User: The target is a PAAR domain-containing protein from Pseudomonadota: MRRYHITVGAKTTVDGTVRTGWQCSTINGLAMAREGDEVYCPECDSTGEIVCDGPRLVDLLEGRNAALDGDLCKCKCDPPPRLIANQTLRCQEIDGGAVAPRPRAAAQPAAPAAARQSVTEPRPSGF

The starting design is a 63-residue minibinder: SFFKSLMNMADYAIEQGNYQQMENLKEDLRQLLKKTKDPKERKEIKKKIYKLNYYIIRYRESQ

Folding the sequences together gives this model.
């Protein structure tokens, strides 16, 4: 399973926007976001924060977990919205092995597969 | 039921990658949400709208 990194400017499932990130680590010139980074949510008109959710590899950016596609925006919305990665160059490859038939014809979404380190297959966990 | 049918149609549109149908069903679910009072049903409708929007936004950004 692949989960793409979040960078500043990423949207949420209610058109929120990730506002802050760690400027020492960038993808396409945009700072990578981490747990606790700010997200503006227009749906509830509040500033929320990123909360990590779902499987991940250990990847700390200055002591905080790197944010990934499908992570939560903890704002006033119930249920909380989820982040949508805004790049397809870098992801975590999380063990999904042969026991995960979803990438084949039986998979729910028809999302494309992606390559390795600089790779693009988005599969949100936690939906 | 109409509720169940819209929920199933949304999942089918996602499975088929039918962008225009996803947009149409998002609007249908927004209208259903306005008329739904049960908190559990409202939460389920919102979850489906979020799921549709996930794929809608990804489609737009892939163009």
């Amino acid at each position: 399973m692949r989960r793409y990194h979040i960078t500043v400017g990423a949207k949420t499932t209610v058109d929120g926007t990730v506002r802050t990130g760690w400027q020492c680590s960038t993808i396409n010139g945009l700072a990578m976001a981490r747990e606790g980074d700010e997200v503006y949510c227009p749906e509830c008109d509040s500033t929320g924060e990123i909360v990590c959710d779902g499987p991940r590899l250990v990847d700390l950016l200055e002591g905080r977990n790197a944010a990934l596609d499908g992570d939560l925006c903890k704002c006033k919305c119930d249920p909380p919205p989820r982040l949508i990665a805004n790049q397809t160059l870098r992801c975590q490859e999380i063990d999904g092995g042969a026991v995960a038939p979803r990438p084949r014809a039986a998979a729910q979404p028809a999302a494309p597969a992606a390559a390795r380190q600089s790779v693009t297959e988005p599969r949100p966990s936690g939906f | 039921s109409f509720f169940k049918s819209l929920m199933n149609m949304a999942d089918y549109a996602i499975e088929q990658g039918n962008y225009q149908q996803m947009e149409n069903l998002k609007e249908d679910l927004r209208q259903l949400l306005k008329k739904t009072k049960d908190p559990k049903e409202r939460k389920e409708i919102k979850k489906k709208i979020y799921k549709l929007n996930y794929y809608i936004i990804r489609y737009r950004e892939s163009q």

Where do they meet?

Expert: The binder's third helix lies across the target's Thr13, Val14, Asp69, Asp78, Pro79 and Ile84, mostly loop residues that offer both polar groups and nonpolar surface. The structures and binding effects discussed here, however plausible, are computed rather than measured.

User: The binder's Tyr50 packs against target Thr13, Val14, Pro79 and Pro81 and hydrogen-bonds to the Pro79 backbone. Its Arg58 rests on target Ile84 and Pro122. What's the verdict on Tyr50→Gln with Arg58→Gln?

Expert: Favourable: predicted binding improves, and this mutant becomes the parent sequence. In a shifted pose, Gln50 keeps the backbone bond and adds a hydrogen bond to target Thr13, while Gln58 only grazes Ile84 and Pro103. An amide bridging two target loops may explain the gain, though either mutation could contribute.

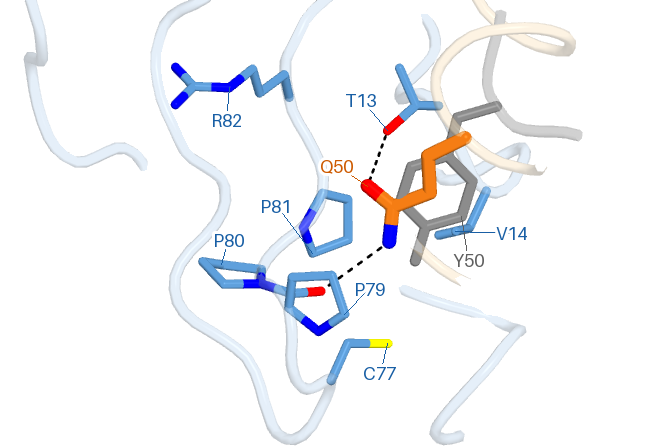
Tyr50→Gln near target Thr13, Val14 and Pro79, with the old side chain gray, the new one orange and target residues blue. Each close-up shows one of several predicted models, with close polar atoms joined by dashes; the text goes by what most predictions agree on, which may be fewer bonds.

User: Neither Gly17, in a binder loop, nor Lys51, on the third helix, has a steady target contact. Say what Gly17→Pro with Lys51→Arg does to the interaction.

Expert: It loosens the modelled interaction, so the parent stays. The pose shifts, Arg51 meets target Phe127, and Pro17 has no lasting partner. Proline may strain the loop, but the contacts don't explain the loss.

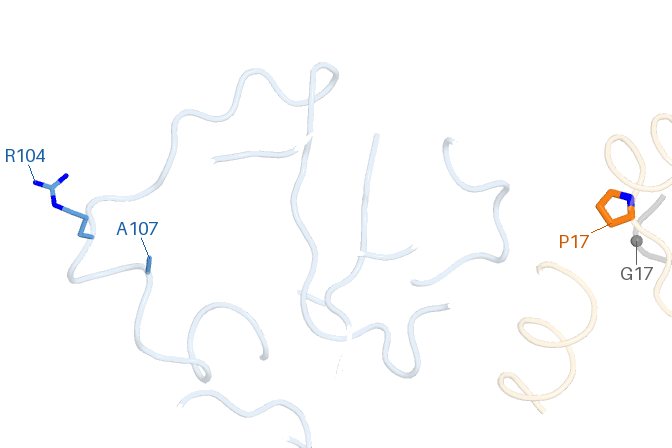
Gly17→Pro with target Arg104 and Ala107.

User: The binder's Lys26, on the second helix, brushes target Asp15. Its Lys43 forms a salt bridge with target Asp78 and packs on Pro79. Claim: Lys26→Glu with Lys43→Leu binds better than the parent. Agree or disagree?

Expert: Disagree; it's predicted to bind far worse, with no reliable placement on the target. Leucine cannot form the salt bridge, and glutamate may repel Asp15, so both mutations plausibly work against the target's acidic residues.

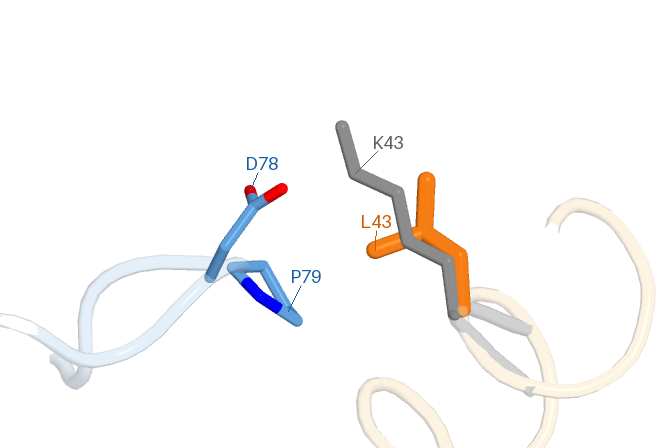
Lys43→Leu beside target Asp78 and Pro79.

User: The binder's Gln50 bonds to target Thr13 and the Pro79 backbone, while Gln58 skims Ile84 and Pro103. Is Gln50→Lys with Gln58→Arg bad news for binding?

Expert: Yes, very bad news in the prediction, which finds no dependable pose. Arg58 was present in the starting design, so suspicion falls on Lys50, which brings a charge and cannot both donate and accept hydrogen bonds as an amide does.

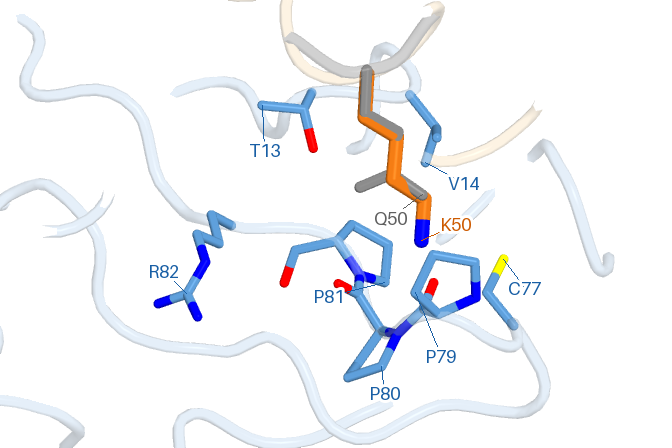
Gln50→Lys among target Thr13, Val14 and Pro79.

User: The binder's Ile57 packs against target Lys11 and Ile84. Its Lys46 lightly touches target Asp78 and Pro79, and Ser62 grazes Ala105 and Gln108. Do Lys46→Tyr, Ile57→Arg and Ser62→Ala together compromise binding?

Expert: Yes, severely, as computed, and the binder's position becomes uncertain. Arg57 is my main suspect, since it replaces a nonpolar contact with a positive charge near target Lys11.

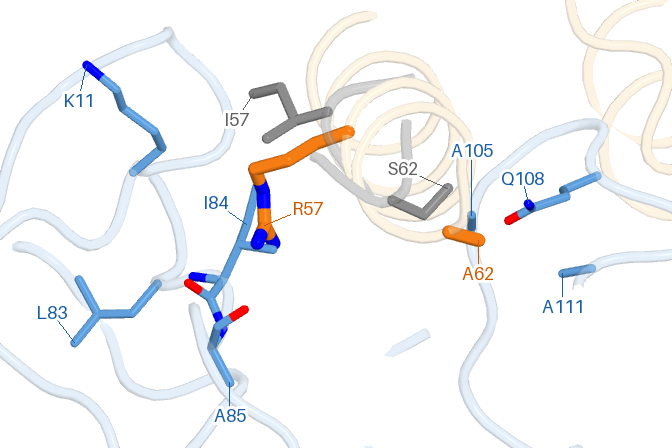
Ile57→Arg and Ser62→Ala with target Lys11, Ile84, Ala105 and Gln108.

User: The binder's Tyr54 hydrogen-bonds to target Asp69 and lies against Thr13, Ile84 and Phe127. Its Asn18 and Tyr55 have no regular partners. What's the verdict on Asn18→Ile, Tyr54→Gln and Tyr55→Asp?

Expert: Strongly unfavourable, with much weaker predicted binding and no trustworthy pose. Glutamine can hydrogen-bond, but probably cannot replace the ring's broad packing surface. The other mutations may share the blame.

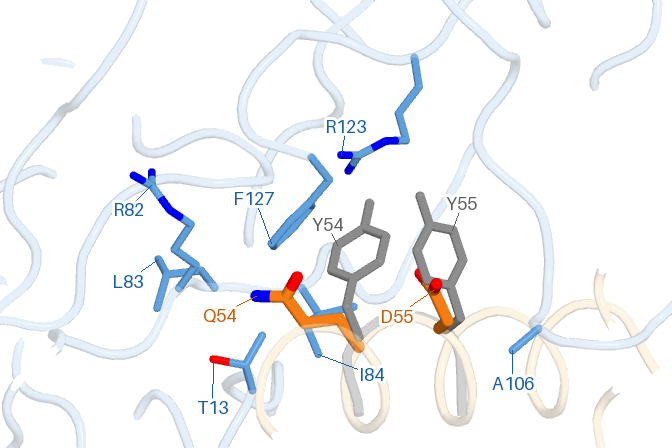
Tyr54→Gln and Tyr55→Asp with target Thr13, Ile84 and Phe127.

User: The binder's Asn53 hydrogen-bonds to the target's Thr13 backbone and Asp15, Lys47 rests on target Pro79, and Gly17 has no steady contact. Say what Gly17→Leu, Lys47→Glu and Asn53→Arg do to the interaction.

Expert: They loosen it greatly in the prediction, leaving no credible arrangement. Arginine may be too long for asparagine's close bonds, and Glu47 would put a negative charge near the target's Asp78 loop.

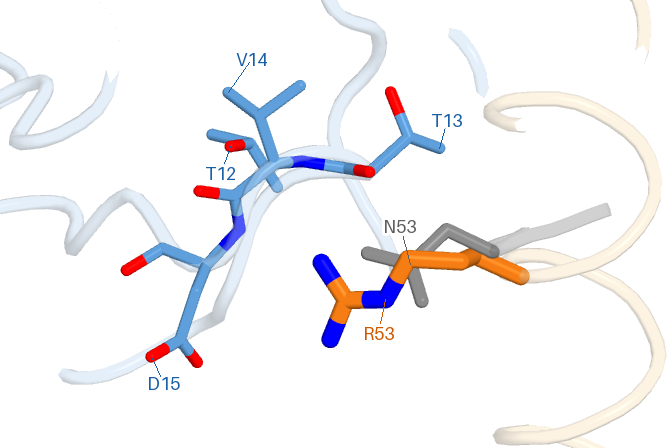
Asn53→Arg beside target Thr13 and Asp15.

User: Besides Tyr54 on target Asp69 and Ile84, and the unengaged Tyr55, the binder has Glu61 brushing target Lys11, Ala85 and Asn86. Claim: Tyr54→Asn, Tyr55→Arg and Glu61→Asp make a better binder. Agree or disagree?

Expert: Disagree; expected binding is far worse, and no clear pose emerges. A second amide in place of Tyr54 strengthens the suspicion that the ring matters, without isolating it.

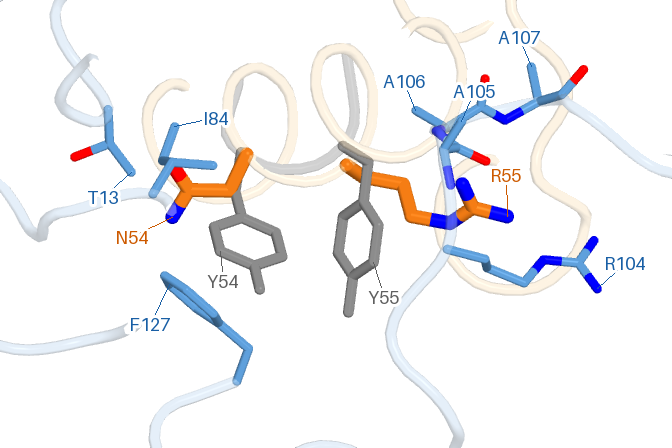
Tyr54→Asn and Tyr55→Arg with target Thr13, Ile84 and Phe127.

User: The binder's Met22, on the second helix, has no lasting target contact. Ile57 sits against target Lys11 and Ile84, and Gln58 skims Ile84 and Pro103. Is Met22→Ala with Ile57→Ser and Gln58→His bad news?

Expert: Yes, predicted binding falls sharply. In a shifted pose, His58 hydrogen-bonds to target Asp69 and packs on Ile84 and Pro124. But Ser57 keeps only Ile84, and the binder's Lys43 leaves Pro79. The new bond apparently cannot offset the lost packing, and Ala22 might also weaken the binder's fold.

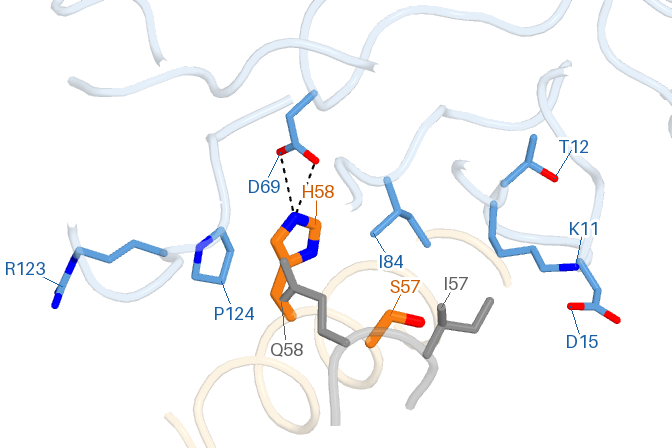
Gln58→His and Ile57→Ser with target Lys11, Asp69, Ile84 and Pro124.

User: The binder's Tyr59 packs on target Ala105, while Tyr54 covers Thr13 and Ile84 and bonds to Asp69. Does Tyr54→Lys with Tyr59→Ile compromise binding?

Expert: Yes, heavily, according to the prediction, and the binder finds no settled position. Lysine could in principle pair with Asp69, but a flexible chain seems a poor substitute for the ring. Losing Tyr59 may also count.

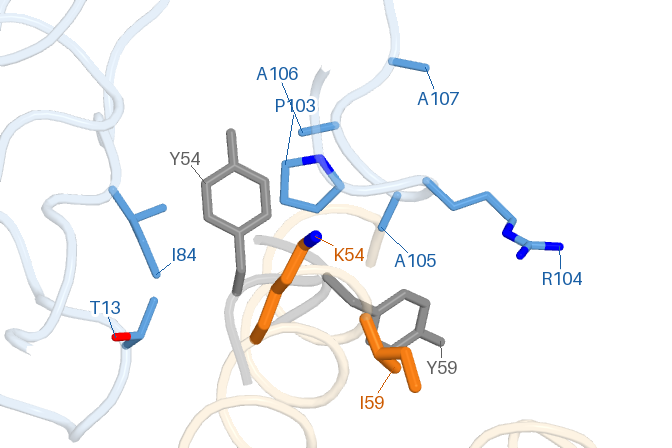
Tyr54→Lys and Tyr59→Ile with target Thr13, Ile84 and Ala105.

User: The binder's loop residues Asn18 and Gln63 have no steady partners, and Ile57 touches target Lys11 and Ile84. What's the verdict on Asn18→His, Ile57→Val and Gln63→Arg?

Expert: Unfavourable, with weaker predicted binding. Val57 holds Ile84 but loses Lys11, His18 stays unengaged, and Arg63 just reaches target Ala110. Valine is one carbon shorter than isoleucine, perhaps too short to span both partners.

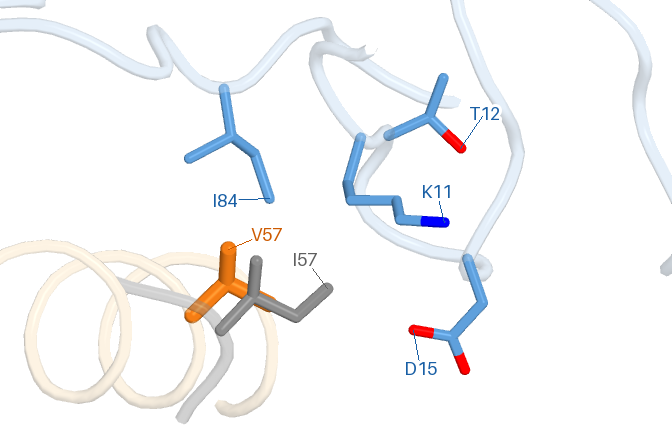
Ile57→Val with target Lys11 and Ile84.

User: The binder's Lys43 pairs with target Asp78, both Lys43 and Lys47 lie against Pro79, and Lys51 has no stable contact. Say what Lys43→Arg, Lys47→Leu and Lys51→Glu do to the interaction.

Expert: They tighten the predicted interaction, and this mutant becomes the parent sequence. Arg43 keeps the salt bridge and the Pro79 contact. As the pose shifts, Leu47 packs between target Pro79 and Arg104, Glu51 lies against Arg104, and the binder's Tyr54 gains target Arg102. Trading two lysines for a nonpolar and an acidic residue probably suits this arginine-bearing loop, though no single mutation can take the credit.

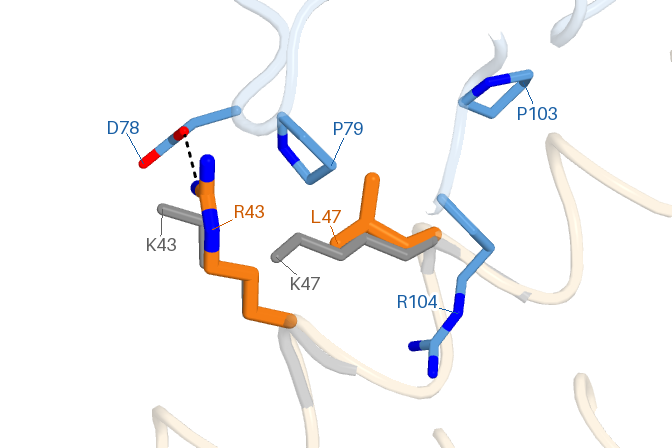
Lys43→Arg and Lys47→Leu with target Asp78, Pro79 and Arg104.

User: In this parent, Glu44 forms a salt bridge with target Arg104, Tyr55 grazes target Arg102, and Ile14, on the first helix, has no steady contact. Claim: Ile14→Val, Glu44→Asp and Tyr55→Gly improve binding. Agree or disagree?

Expert: Disagree; modelled binding is worse. Asp44 and Gly55 lose their contacts, although the binder's Val14 packs on target Ala106 and makes a backbone bond with Ala107, and its Asp11 pairs with Arg104. Aspartate may be too short for the original bridge, and glycine tends to destabilize helices.

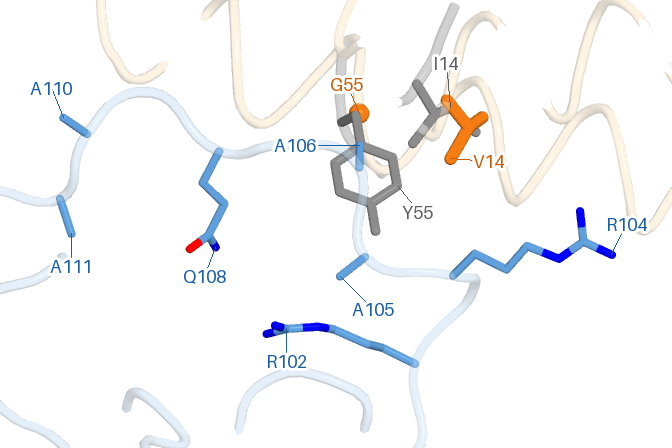
Tyr55→Gly and Ile14→Val with target Arg102, Arg104 and Ala106.

User: The binder's Glu61 brushes target Lys11, while Glu44 pairs with Arg104 and Tyr55 skims Arg102. Is Glu44→Gln with Tyr55→Lys and Glu61→Arg bad news?

Expert: Yes, the computed loss is large. The pose shifts, Gln44 and Lys55 have no lasting partners, and the binder's Ile57 loses Lys11. Arg61 only grazes target Tyr4, Asp69, Ala85 and Thr88. Each mutation makes the binder more positive near a basic target residue, which likely hurts.

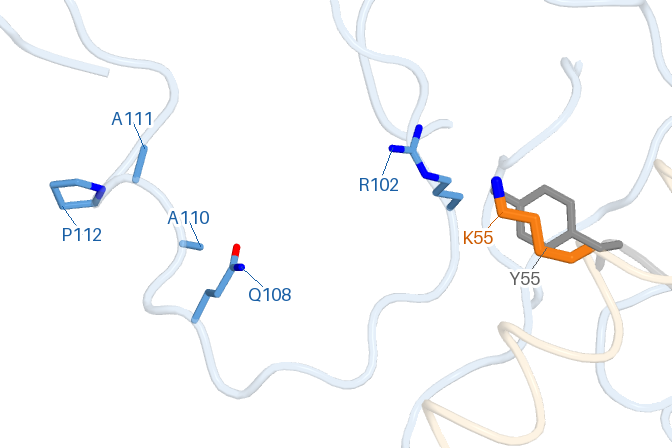
Tyr55→Lys with target Arg102 and Gln108.

User: The binder's Gln50 bonds to target Thr13 and Pro79 and packs on Val14 and Pro103. Glu51 rests on target Arg104, and Ile57 on Lys11 and Ile84. Do Gln50→Leu, Glu51→Asp and Ile57→Met compromise binding?

Expert: Yes, drastically in the prediction, with no convincing pose. Leucine's side chain can make neither of glutamine's hydrogen bonds, a plausible cause, though the shorter Asp51 and unbranched Met57 may also fit poorly.

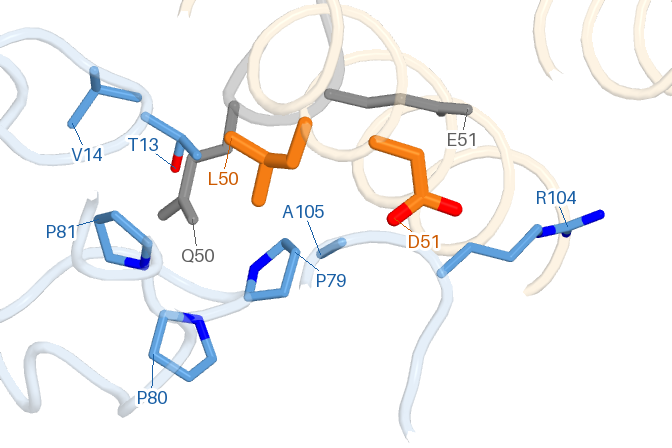
Gln50→Leu and Glu51→Asp with target Thr13, Val14, Pro79 and Arg104.

User: The binder's Asn53 bonds to the target's Thr13 backbone. Tyr54 bonds to target Asp69 and touches Thr13, Ile84 and Arg102. What's the verdict on Asn53→Tyr with Tyr54→Ile?

Expert: Very unfavourable: predicted binding is much weaker. The binder adopts a different pose, with Tyr53 on target Ile84 and Ile54 on Arg82 and Phe127. Both hydrogen bonds disappear, suggesting that nonpolar contact alone doesn't hold the helix in place.

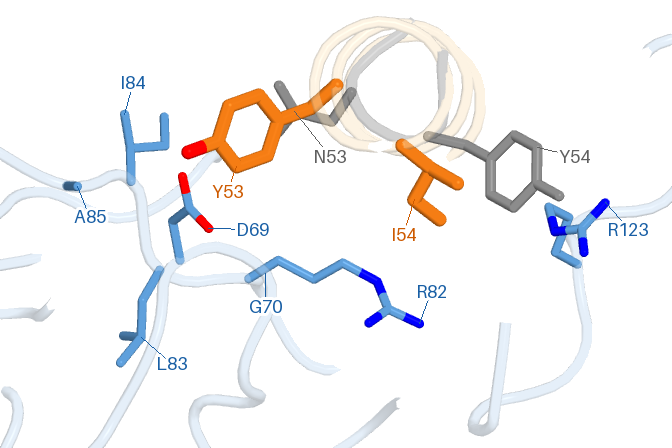
Tyr54→Ile and Asn53→Tyr with target Asp69, Arg82 and Ile84.

User: The binder's Leu47 touches target Pro79 and Arg104, Glu51 touches Arg104, and Tyr19, on the second helix, has no regular partner. Say what Tyr19→Ile, Leu47→Phe and Glu51→Gln do to the interaction.

Expert: They loosen it, as modelled. In a different pose, Phe47 keeps Pro79, but it and Gln51 now meet target Phe127 instead of Arg104, while Ile19 stays unengaged. Losing Arg104 may contribute, though the cause is uncertain.

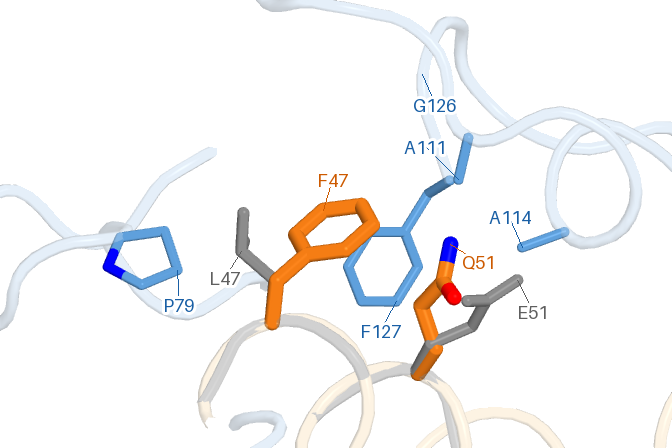
Leu47→Phe and Glu51→Gln with target Pro79 and Phe127.

User: Again the binder's Leu47 and Glu51 lie against target Arg104, with Leu47 also on Pro79, and Glu61 skims Lys11. Claim: Leu47→Trp, Glu51→Tyr and Glu61→Gln make a better binder. Agree or disagree?

Expert: Disagree; predicted binding is about equal, and the parent stays. The pose shifts, with Trp47 on target Pro79 and Ala106, Tyr51 on Arg123, and Gln61 touching Asn86 and bonding to the Ala85 backbone. The binder's Asn53 gains a bond to target Asp15 and Arg43 packs on Asp78, but Lys46 loses Pro79 and Tyr54 loses Arg102. Gains seem to balance losses, so the Arg104 contacts at 47 and 51 look replaceable.

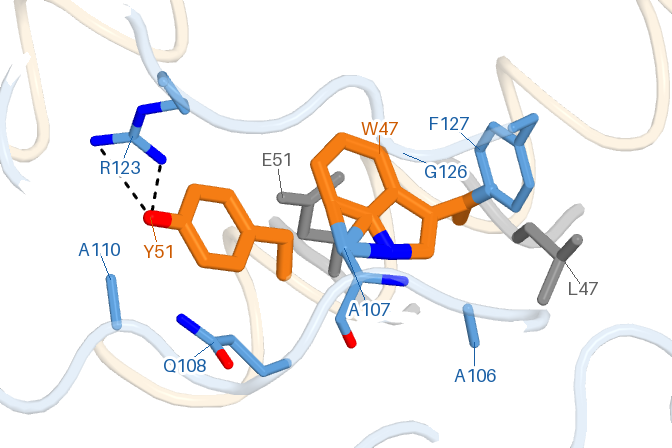
Leu47→Trp and Glu51→Tyr with target Ala106 and Arg123.

User: The binder's Leu47 packs on target Pro79 and Arg104, while Tyr55 and Glu61 lightly touch Arg102 and Lys11 respectively. Is Leu47→Arg with Tyr55→Met and Glu61→Asp bad news?

Expert: Yes, expected binding weakens. In a shifted pose, Arg47, Met55 and Asp61 merely brush target Pro79, Arg104 and Ala85 respectively, and the binder's Lys46 leaves Pro79. Its Asp11 gains a salt bridge to Arg104 and its Ile14 packs there, apparently without making up for the thinner cover over Pro79.

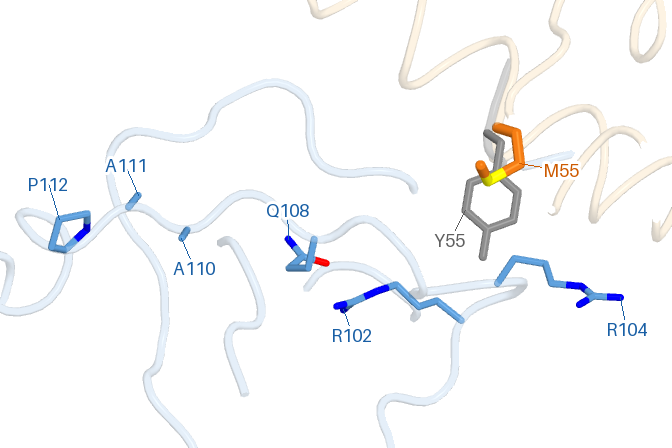
Tyr55→Met with target Arg102 and Arg104.

User: Which design comes out best overall?

Expert: The one carrying Lys43→Arg, Lys47→Leu, Tyr50→Gln, Lys51→Glu and Arg58→Gln. It is predicted to bind far better than the starting design, with a confidently modelled interface.

Its sequence is: SFFKSLMNMADYAIEQGNYQQMENLKEDLRQLLKKTKDPKERREIKLKIQELNYYIIQYRESQ

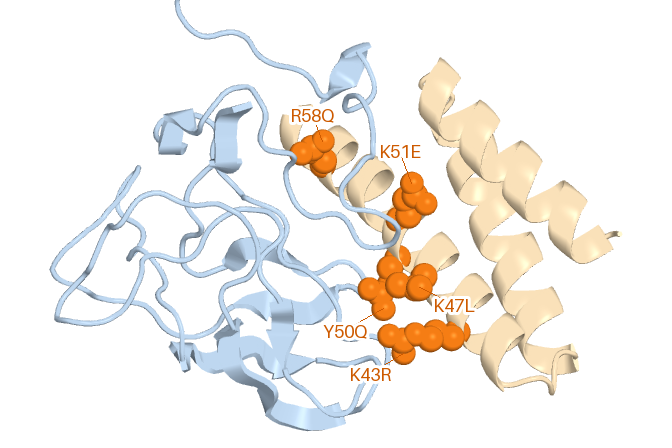
The whole final complex, with the target pale blue, the binder pale orange and side chains that differ from the start as orange spheres.

User: What does this target want from a binder?

Expert: The predictions favour one helix face combining hydrogen bonds with nonpolar packing. At its centre, the binder's Gln50 bridges target Thr13 and Pro79, Asn53 bonds to the Thr13 backbone, Tyr54 reaches Asp69 while covering Ile84, and Ile57 spans Lys11 and Ile84. Earlier on the helix, they favour a positive residue at 43 for target Asp78, glutamate at 44 for Arg104, and Lys46 and a nonpolar residue at 47 over Pro79. Glu51 suits Arg104, although tyrosine at 51 alongside Trp47 and Gln61 does about as well.

They disfavour lysine or leucine at 50, bulky residues at 53, losing the ring at 54, swapping out isoleucine at 57, and added positive charge near the target's Lys11, Arg102 and Arg104. The binder's Lys48 still sits close to Arg104, a possible repulsion that remains untested. Because every mutant combines mutations, each of these preferences is an inference.